The target is an EthD domain-containing protein from Rhodobacterales.

Target sequence: MFVRCAFFKGKIKDGMEADFHIHWRENLLPLWSAFPNLQELRVMREVESDDPDSPFPLVMAMKFKTRDDIEEALNSPTRWQSKEVSKRLFDMFDGHVIHTVFAADQFDPM

Starting antibody Fv, numbered sequentially along each chain: VH: EVQLVQSGAEVKKPGASVKVSCKASGYTDIFYIIHWVRQAPGQGLEWIGGIFFVNGRAKYRQKFQGRVTMTADTSTSTVYMELSSLRSEDTAVYYCARKPIVTLLVPGDGSNLVWGQGTLVTVSS VL: DVQVTQSPSSLSASVGDRVTITCRSSQSLDPYYARKAFSWYLHKPGKAPQLLIYEASKRASGVPDRFSGSGSGTDFTLTISSLQPEDFATYYCMQGDFPVLTFGQGTKVEIK

Predicted complex (target, then binder):
């Protein structure tokens, strides 16, 4: 299986933390949840780090069965709409987003 | 203006299935969720689940998991809710309700639920 | 499952009375989002539910000034400052935690 991650590398602009989290939760979460072929979505907010200047206020992870499934999702109307809506997130954020696709194995705990 | 028109009333026997339709007209983009909500006689409003119109994927309340199926037909702008293994307590008015999934582009309270007229489903022996 | 407890389940009131209805969610949403997720509906037999208040305190279009909402976190209140004859109905709060909707059990407001 494959997981495509978006790493928000940088800092939320001073005084905009609430608006940043409201925007993705209200306007992007529904779009991200609707990506074709999506099997699981996690949106993770940093609560602590051993790096005092931690650069990752938000990480999003999307699980897919195959890499072709990812390609189909990225060429969908839902993906294009999410890119347009994401522009407002970037207005509240000093940094950039890194997209990385991982080949992932899942193991049950004992 | 978006309008939701539901199929007509149904009478069913216990153990049967029912399929209710909800047709959207007016503004018809693909980025919305259709929720299904019911009210049994003397009871409150109960959420059943929701379906994303754009991809046809649905989320169901755990209570209904295994008995409910929601589907979408993009060519007719229609969603369906099918409830199987009907019991007398499934007697209710069933509503569909539409919510845009991008509220930024919808002014004022227009981003809130738009309701269908309701469909009475009666399950009697 | 999230529960939303609405109180009271019914009340009797006269035209002109002040009415207060409360809802409590069993689970707090993110502090940034709790108020945005919360709304109030009016429901009369044979009609679809009608939105009164959204985002905890904003009146929907065409809703009279006598309706007001307040609250944050897990506790939310609807107030009708001076009850009118058309206000005798059942009222529901709703918490919308995408994609799930959770309704309170309702408050029936009846003529005394």
């Amino acid at each position: 299986m494959f997981v495509r991650c978006a790493f928000f590398k940088g800092k939320i602009k001073d005084g905009m933390e609430a608006d940043f989290h409201i925007h993705w939760r209200e306007n992007l979460l529904p779009l991200w949840s609707a990506f074709p072929n999506l099997q699981e979505l996690r949106v993770m907010r940093e609560v602590e780090s051993d790096d005092p200047d931690s650069p990752f206020p938000l990480v999003m992870a999307m699980k897919f069965k195959t890499r072709d499934d990812i390609e189909e999702a990225l060429n969908s109307p839902t993906r294009w709409q999410s890119k347009e809506v994401s522009k407002r997130l970037f207005d509240m954020f000093d940094g950039h987003v890194i997209h990385t696709v991982f080949a992932a194995d899942q193991f049950d705990p004992m | 203006e978006v309008q939701l028109v539901q199929s007509g009333a149904e009478v069913k026997k216990p153990g049967a299935s029912v399929k209710v339709s909800c047709k959207a007209s007016g503004y018809t983009d693909i980025f919305y969720i259709i929720h299904w909500v019911r009210q049994a006689p003397g009871q409150g409003l109960e959420w059943i689940g929701g379906i994303f119109f754009v991809n046809g994927r649905a989320k169901y309340r755990q209570k209904f998991q295994g008995r409910v199926t929601m589907t979408a037909d993009t060519s007719t702008s229609t969603v369906y809710m099918e409830l199987s293994s009907l019991r007398s307590e499934d007697t209710a008015v069933y509503y569909c309700a539409r919510k845009p999934i991008v509220t930024l582009l919808v002014p004022g309270d227009g981003s809130n639920l738009v309701w269908g007229q309701g469909t009475l489903v009666t399950v009697s022996s | 499952d999230v529960q939303v407890t609405q109180s009271p389940s019914s009340l009797s009131a006269s035209v002109g009375d002040r009415v207060t209805i409360t809802c409590r969610s069993s689970q707090s949403l993110d502090p940034y989002y709790a108020r945005k997720a919360f709304s109030w509906y009016l429901h009369k037999p044979g009609k679809a539910p009608q939105l009164l208040i959204y985002e905890a305190s904003k009146r929907a279009s065409g809703v009279p000034d006598r309706f007001s909402g307040s609250g944050s976190g897990t506790d939310f209140t609807l107030t009708i400052s001076s009850l009118q004859p058309e206000d005798f109905a059942t009222y529901y709060c709703m918490q919308g935690d995408f994609p799930v909707l959770t309704f309170g059990q309702g408050t029936k407001v009846e003529i005394k």

All structures and binding effects here are computational predictions, not experimental measurements.

What does leucine in place of heavy-chain Ile101 do? The modelled interaction gets much stronger, and this design becomes the baseline. Both side chains lie against target Pro30 and Leu31 from CDR-H3, so leucine's different branching may simply fit better. Nearby, heavy-chain Arg57 gains hydrogen bonds to the target backbone at Ser33 and Phe35, and heavy-chain Val102 reaches target Asn27.

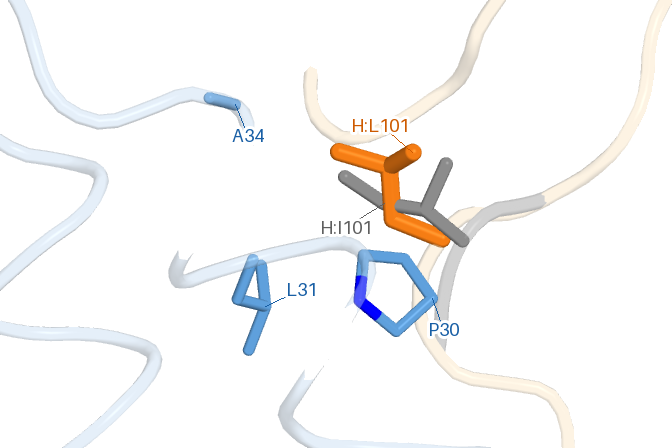
Leucine (orange) in place of heavy-chain Ile101 (gray), with target Pro30, Leu31 and Ala34 in blue. Each close-up shows one of several predicted models, with close polar atoms joined by dashes; the text goes by what most predictions agree on, which may be fewer bonds.

What about isoleucine in place of heavy-chain Phe52, with glutamate in place of light-chain Tyr33? The pair is predicted to be harmless, and the baseline stays. Isoleucine in CDR-H2 covers target Ser33 and Ala34 as the ring does. Glutamate in CDR-L1 keeps tyrosine's contact with target Arg25 but loses the one with Glu26.

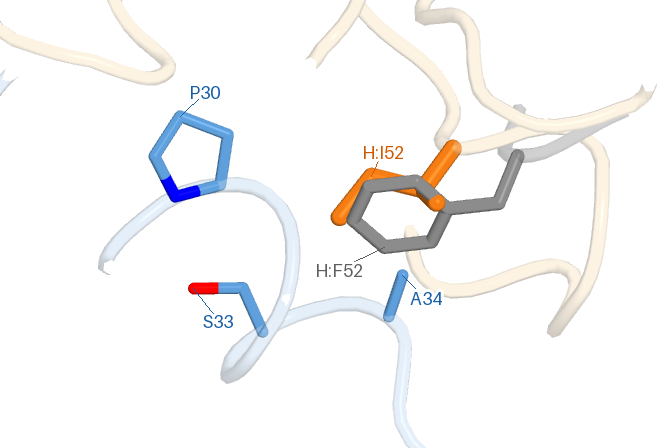
Isoleucine in place of heavy-chain Phe52, with target Pro30, Ser33 and Ala34.

How does a design fare with methionine in place of heavy-chain Phe31 and valine in place of light-chain Tyr33? It is computed to be very unfavorable. The CDR-H1 phenylalanine spans target Leu31, Pro77, Thr78 and Gln81, whereas methionine reaches only the last two. Valine holds target Arg25 but not Glu26. Both edits shed packing, so neither can take the blame alone.

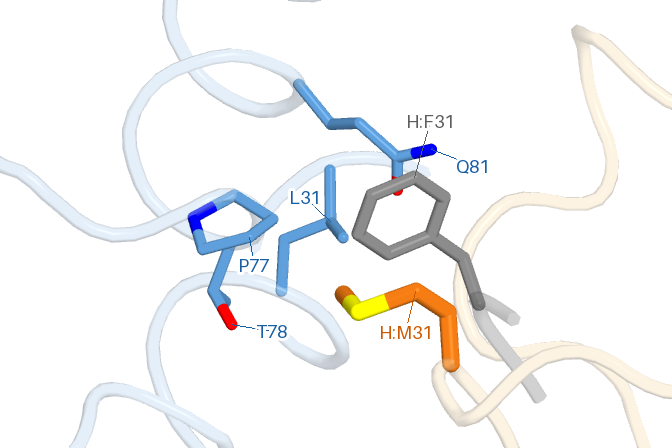
Methionine in place of heavy-chain Phe31, with target Leu31, Pro77, Thr78 and Gln81.

What follows from valine in place of heavy-chain Thr103? Predicted affinity is about the same, and the edit is not kept. Valine gives up the hydroxyl's hydrogen bonds to target Glu26 and Asn27, while retaining the packing against Glu26 and a backbone hydrogen bond to Asn27. The hydroxyl therefore seems dispensable.

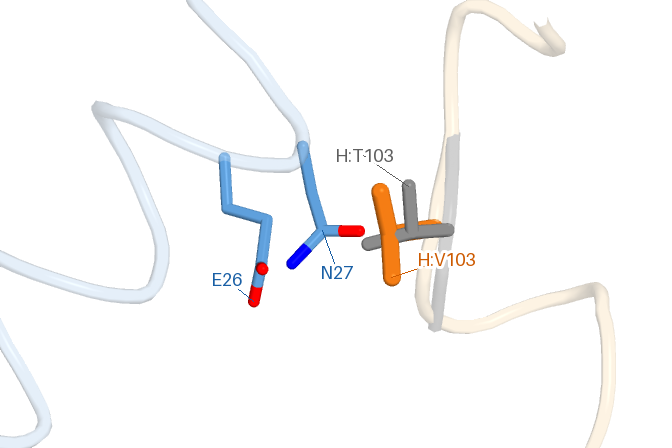
Valine in place of heavy-chain Thr103, with target Glu26 and Asn27.

What happens with tyrosine in place of light-chain Asp30 and tryptophan in place of light-chain Tyr32? Together they are expected neither to help nor to hurt, so the baseline stands. Position 30 trades a salt bridge with target Arg25 for a hydrogen bond to Arg45. Position 32 keeps target Ala18 and His21 but exchanges Glu17 and Arg45 for Ile22 and Arg25. The gains and losses may cancel.

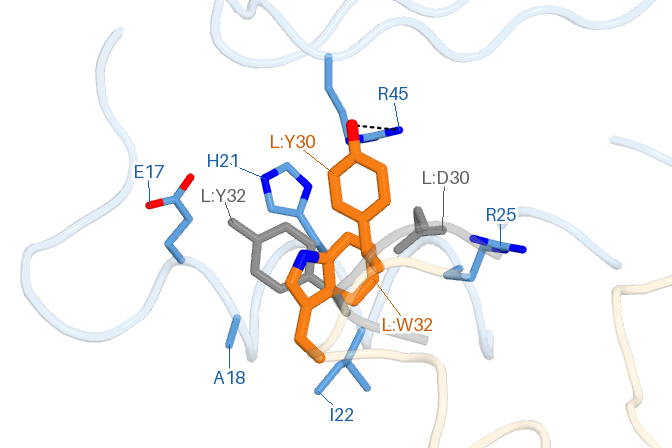
Tyrosine and tryptophan in place of light-chain Asp30 and Tyr32, with target Glu17, Ala18, His21, Ile22, Arg25 and Arg45.

And tyrosine in place of heavy-chain Phe52? This edit is expected to reduce affinity. Either ring rests on target Ser33 and Ala34, though light-chain Phe98 now loses touch with Ser33. The added hydroxyl finds no hydrogen-bond partner on the target and may be awkward to accommodate.

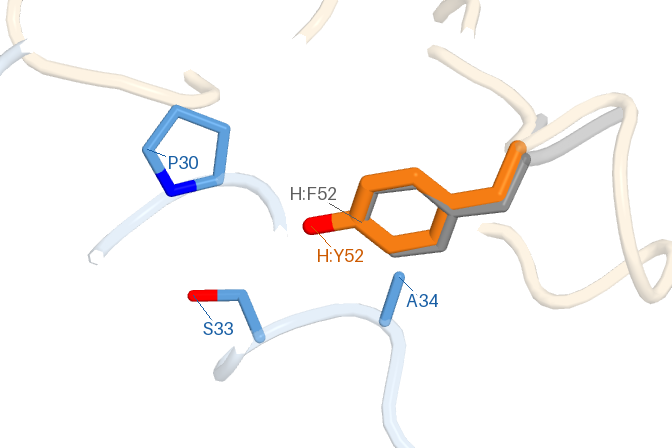
Tyrosine in place of heavy-chain Phe52, with target Pro30, Ser33 and Ala34.

What is the effect of proline in place of heavy-chain Thr103? It is predicted to be helpful, and joins Leu101 in the baseline. Proline forfeits all of threonine's hydrogen bonds to target Glu26 and Asn27, and sits against both residues instead. Since nonpolar valine makes no difference here, the benefit plausibly comes from the ring's shape or its stiffening of CDR-H3.

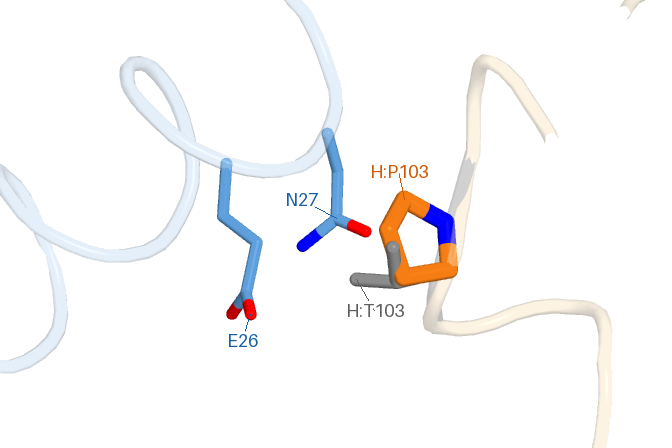
Proline in place of heavy-chain Thr103, with target Glu26 and Asn27.

How does leucine in place of light-chain Phe98 compare? The modelled interaction gets much weaker. The CDR-L3 ring touches target Pro30 and Ser33, while leucine reaches only Pro30. Heavy-chain Phe52 also leaves target Ser33, and heavy-chain Arg57 loses its bonds to the target backbone at Ser33 and Phe35, suggesting that the ring supports its neighbors.

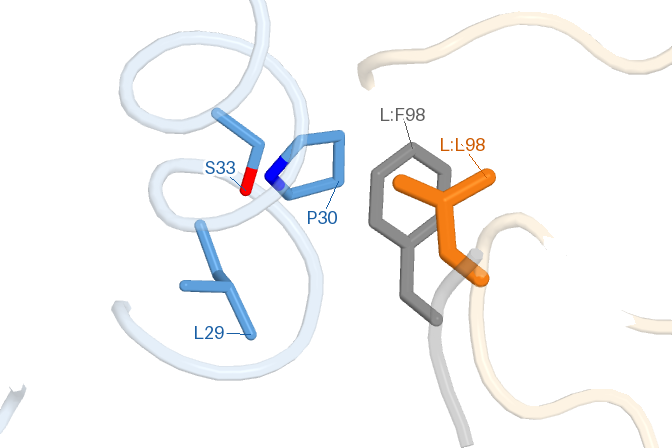
Leucine in place of light-chain Phe98, with target Leu29, Pro30 and Ser33.

What comes of glycine in place of heavy-chain Leu101, plus tryptophan in place of light-chain Asp30? The combination is expected to hurt. Glycine only grazes the target, giving up leucine's packing on Pro30 and Leu31. Tryptophan loses the salt bridge to target Arg25 but spreads over His21, Trp24, Arg25 and Arg45. The missing leucine may outweigh that new surface, though the two effects are not separated.

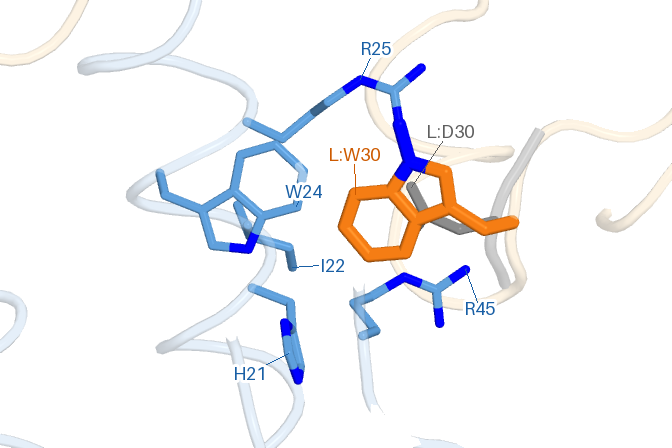
Tryptophan in place of light-chain Asp30, with target His21, Ile22, Trp24, Arg25 and Arg45.

What about methionine in place of heavy-chain Leu101? It is computed to be neutral, and leucine stays. Methionine meets the same target residues, Pro30 and Leu31. This nonpolar patch appears to suit a hydrophobic side chain that, unlike isoleucine, does not branch next to the backbone.

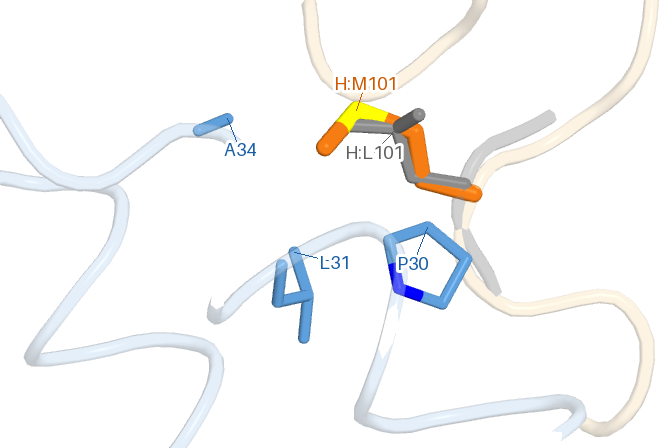
Methionine in place of heavy-chain Leu101, with target Pro30, Leu31 and Ala34.

What does tyrosine in place of light-chain Phe98 do? It is predicted to be very harmful. Tyrosine keeps target Pro30 and Ser33, adds Leu29 and hydrogen-bonds to the Pro30 backbone, so its own contacts do not explain the result. As with leucine here, heavy-chain Phe52 and Arg57 both lose target Ser33, which may matter more than the added bond.

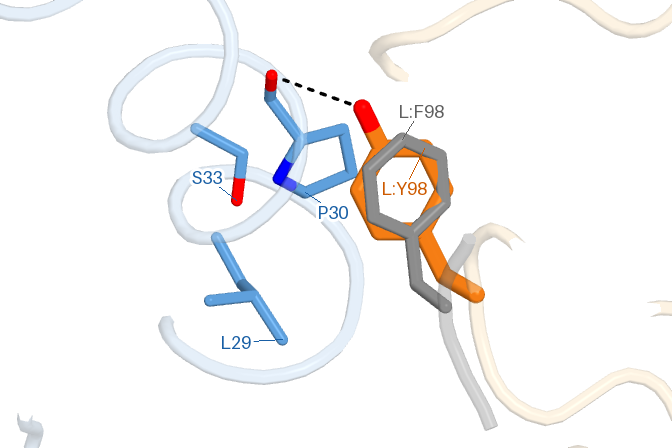
Tyrosine in place of light-chain Phe98, with target Leu29, Pro30 and Ser33.

How do leucine in place of heavy-chain Phe31 and valine in place of heavy-chain Leu105 fare together? They are expected to reduce affinity sharply. Position 31 loses target Leu31 and Pro77, touching just Thr78 and Gln81. Position 105 loses its faint contact with target Gln81 and Val85, and heavy-chain Val102 shifts from target Asn27, Leu31 and Val85 to Gln81. Either edit could be responsible.

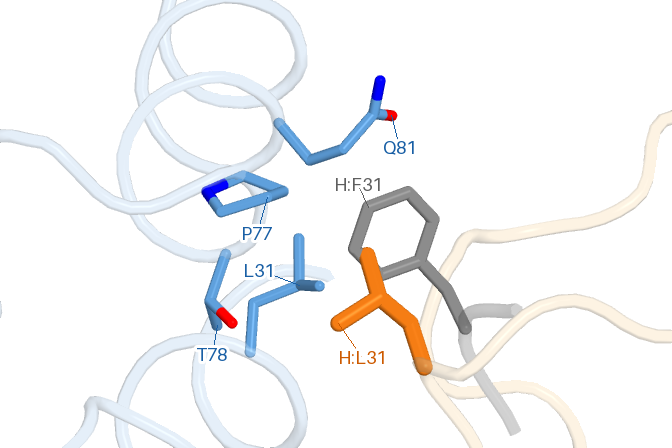
Leucine in place of heavy-chain Phe31, with target Leu31, Pro77, Thr78 and Gln81.

What if isoleucine in place of heavy-chain Phe52 comes with proline in place of light-chain Arg35? This design is computed to be favorable, and both edits enter the baseline. Isoleucine preserves the packing on target Ser33 and Ala34, while heavy-chain Asn55 takes over from Arg57 in bonding to the target backbone at Ser33 and Phe35. Neither residue at light-chain position 35 makes lasting contact with the target. Proline might steady CDR-L1, but the credit cannot be assigned to one edit.

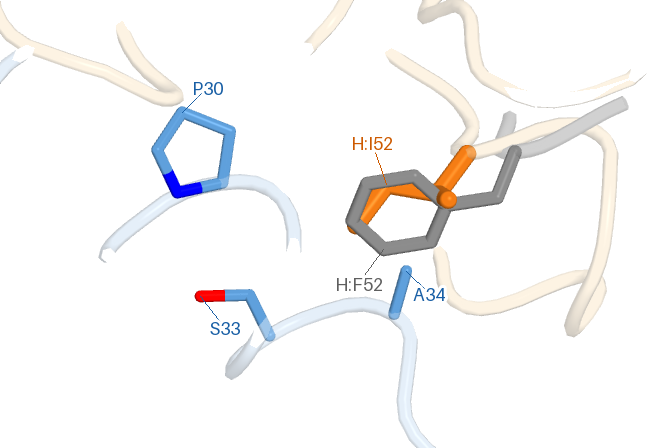
Isoleucine in place of heavy-chain Phe52, with target Pro30, Ser33 and Ala34.

And isoleucine in place of light-chain Leu29? The modelled interaction is essentially unchanged, and leucine is retained. Both side chains only brush target Arg25, so this CDR-L1 position probably contributes little directly.

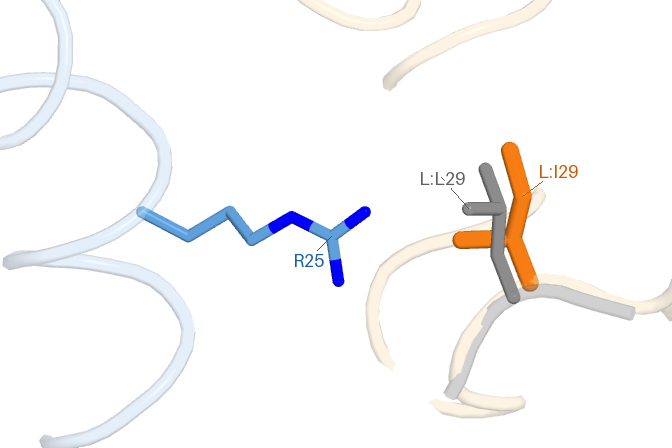
Isoleucine in place of light-chain Leu29, with target Arg25.

What happens with glutamate in place of heavy-chain Leu104? It is predicted to be harmless, but is not carried forward. Packing against target Arg88 becomes a salt bridge, and the backbone hydrogen bond to target Asn27 persists, with added packing there. The cost of stripping water from the charges may offset their attraction.

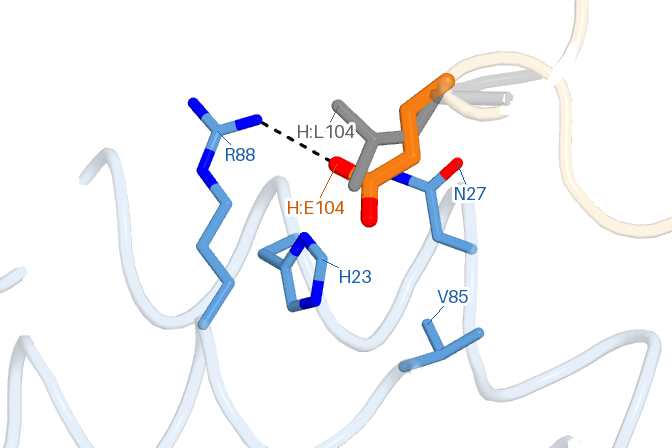
Glutamate in place of heavy-chain Leu104, with target His23, Asn27, Val85 and Arg88.

How does serine in place of heavy-chain Phe31 compare? It is expected to hurt. The ring's contacts with target Leu31, Pro77, Thr78 and Gln81 shrink to a glancing touch on Gln81. Because this edit comes alone, it is the clearest evidence that the ring matters, probably by bridging two helical stretches of the target.

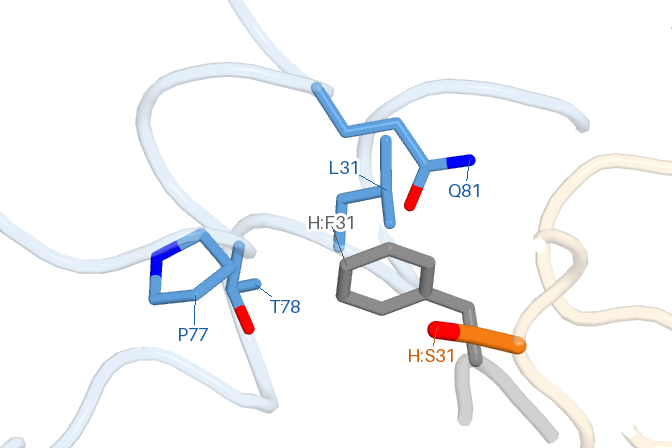
Serine in place of heavy-chain Phe31, with target Leu31, Pro77, Thr78 and Gln81.

What is the effect of glutamine in place of light-chain Asp97? It is computed to be neutral, and aspartate remains. The salt bridge from CDR-L3 to target Arg25 becomes a hydrogen bond, and light-chain Lys36 loses its salt bridge with target Glu26. Neither charge pair appears essential.

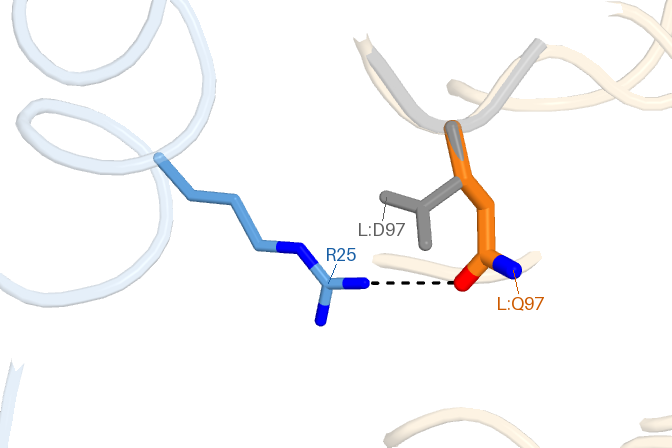
Glutamine in place of light-chain Asp97, with target Arg25.

The best design overall carries heavy-chain Ile52, Leu101 and Pro103 with light-chain Pro35. Together these edits are expected to enhance affinity greatly over the start, and the interface is modelled with confidence.

Final sequence: VH: EVQLVQSGAEVKKPGASVKVSCKASGYTDIFYIIHWVRQAPGQGLEWIGGIIFVNGRAKYRQKFQGRVTMTADTSTSTVYMELSSLRSEDTAVYYCARKPLVPLLVPGDGSNLVWGQGTLVTVSS VL: DVQVTQSPSSLSASVGDRVTITCRSSQSLDPYYAPKAFSWYLHKPGKAPQLLIYEASKRASGVPDRFSGSGSGTDFTLTISSLQPEDFATYYCMQGDFPVLTFGQGTKVEIK

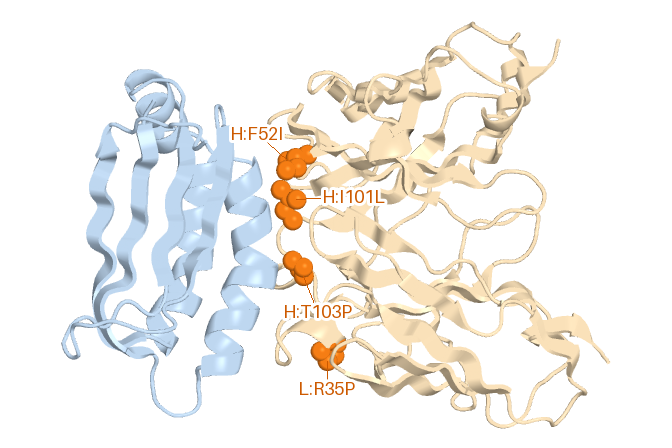
The final complex, with the target pale blue, the binder pale orange and side chains that differ from the start as orange spheres.

For this target, the predictions favor closely fitted nonpolar packing along the helix from Glu26 to Ala34. They prefer phenylalanine at light-chain 98, against target Pro30 and Ser33, and at heavy-chain 31, between target Leu31 and the stretch from Pro77 to Gln81. In the heavy chain they also favor leucine or methionine at 101, proline at 103, and phenylalanine or isoleucine at 52, the latter best seen alongside light-chain Pro35. Contacts with target Arg25, Arg45 and Arg88 look more tolerant of change.

The predictions argue against smaller side chains at heavy-chain 31 or light-chain 98, isoleucine and probably glycine at heavy-chain 101, and a ring hydroxyl at heavy-chain 52 or light-chain 98. Across these designs, shape seems to count for more than an extra hydrogen bond or salt bridge.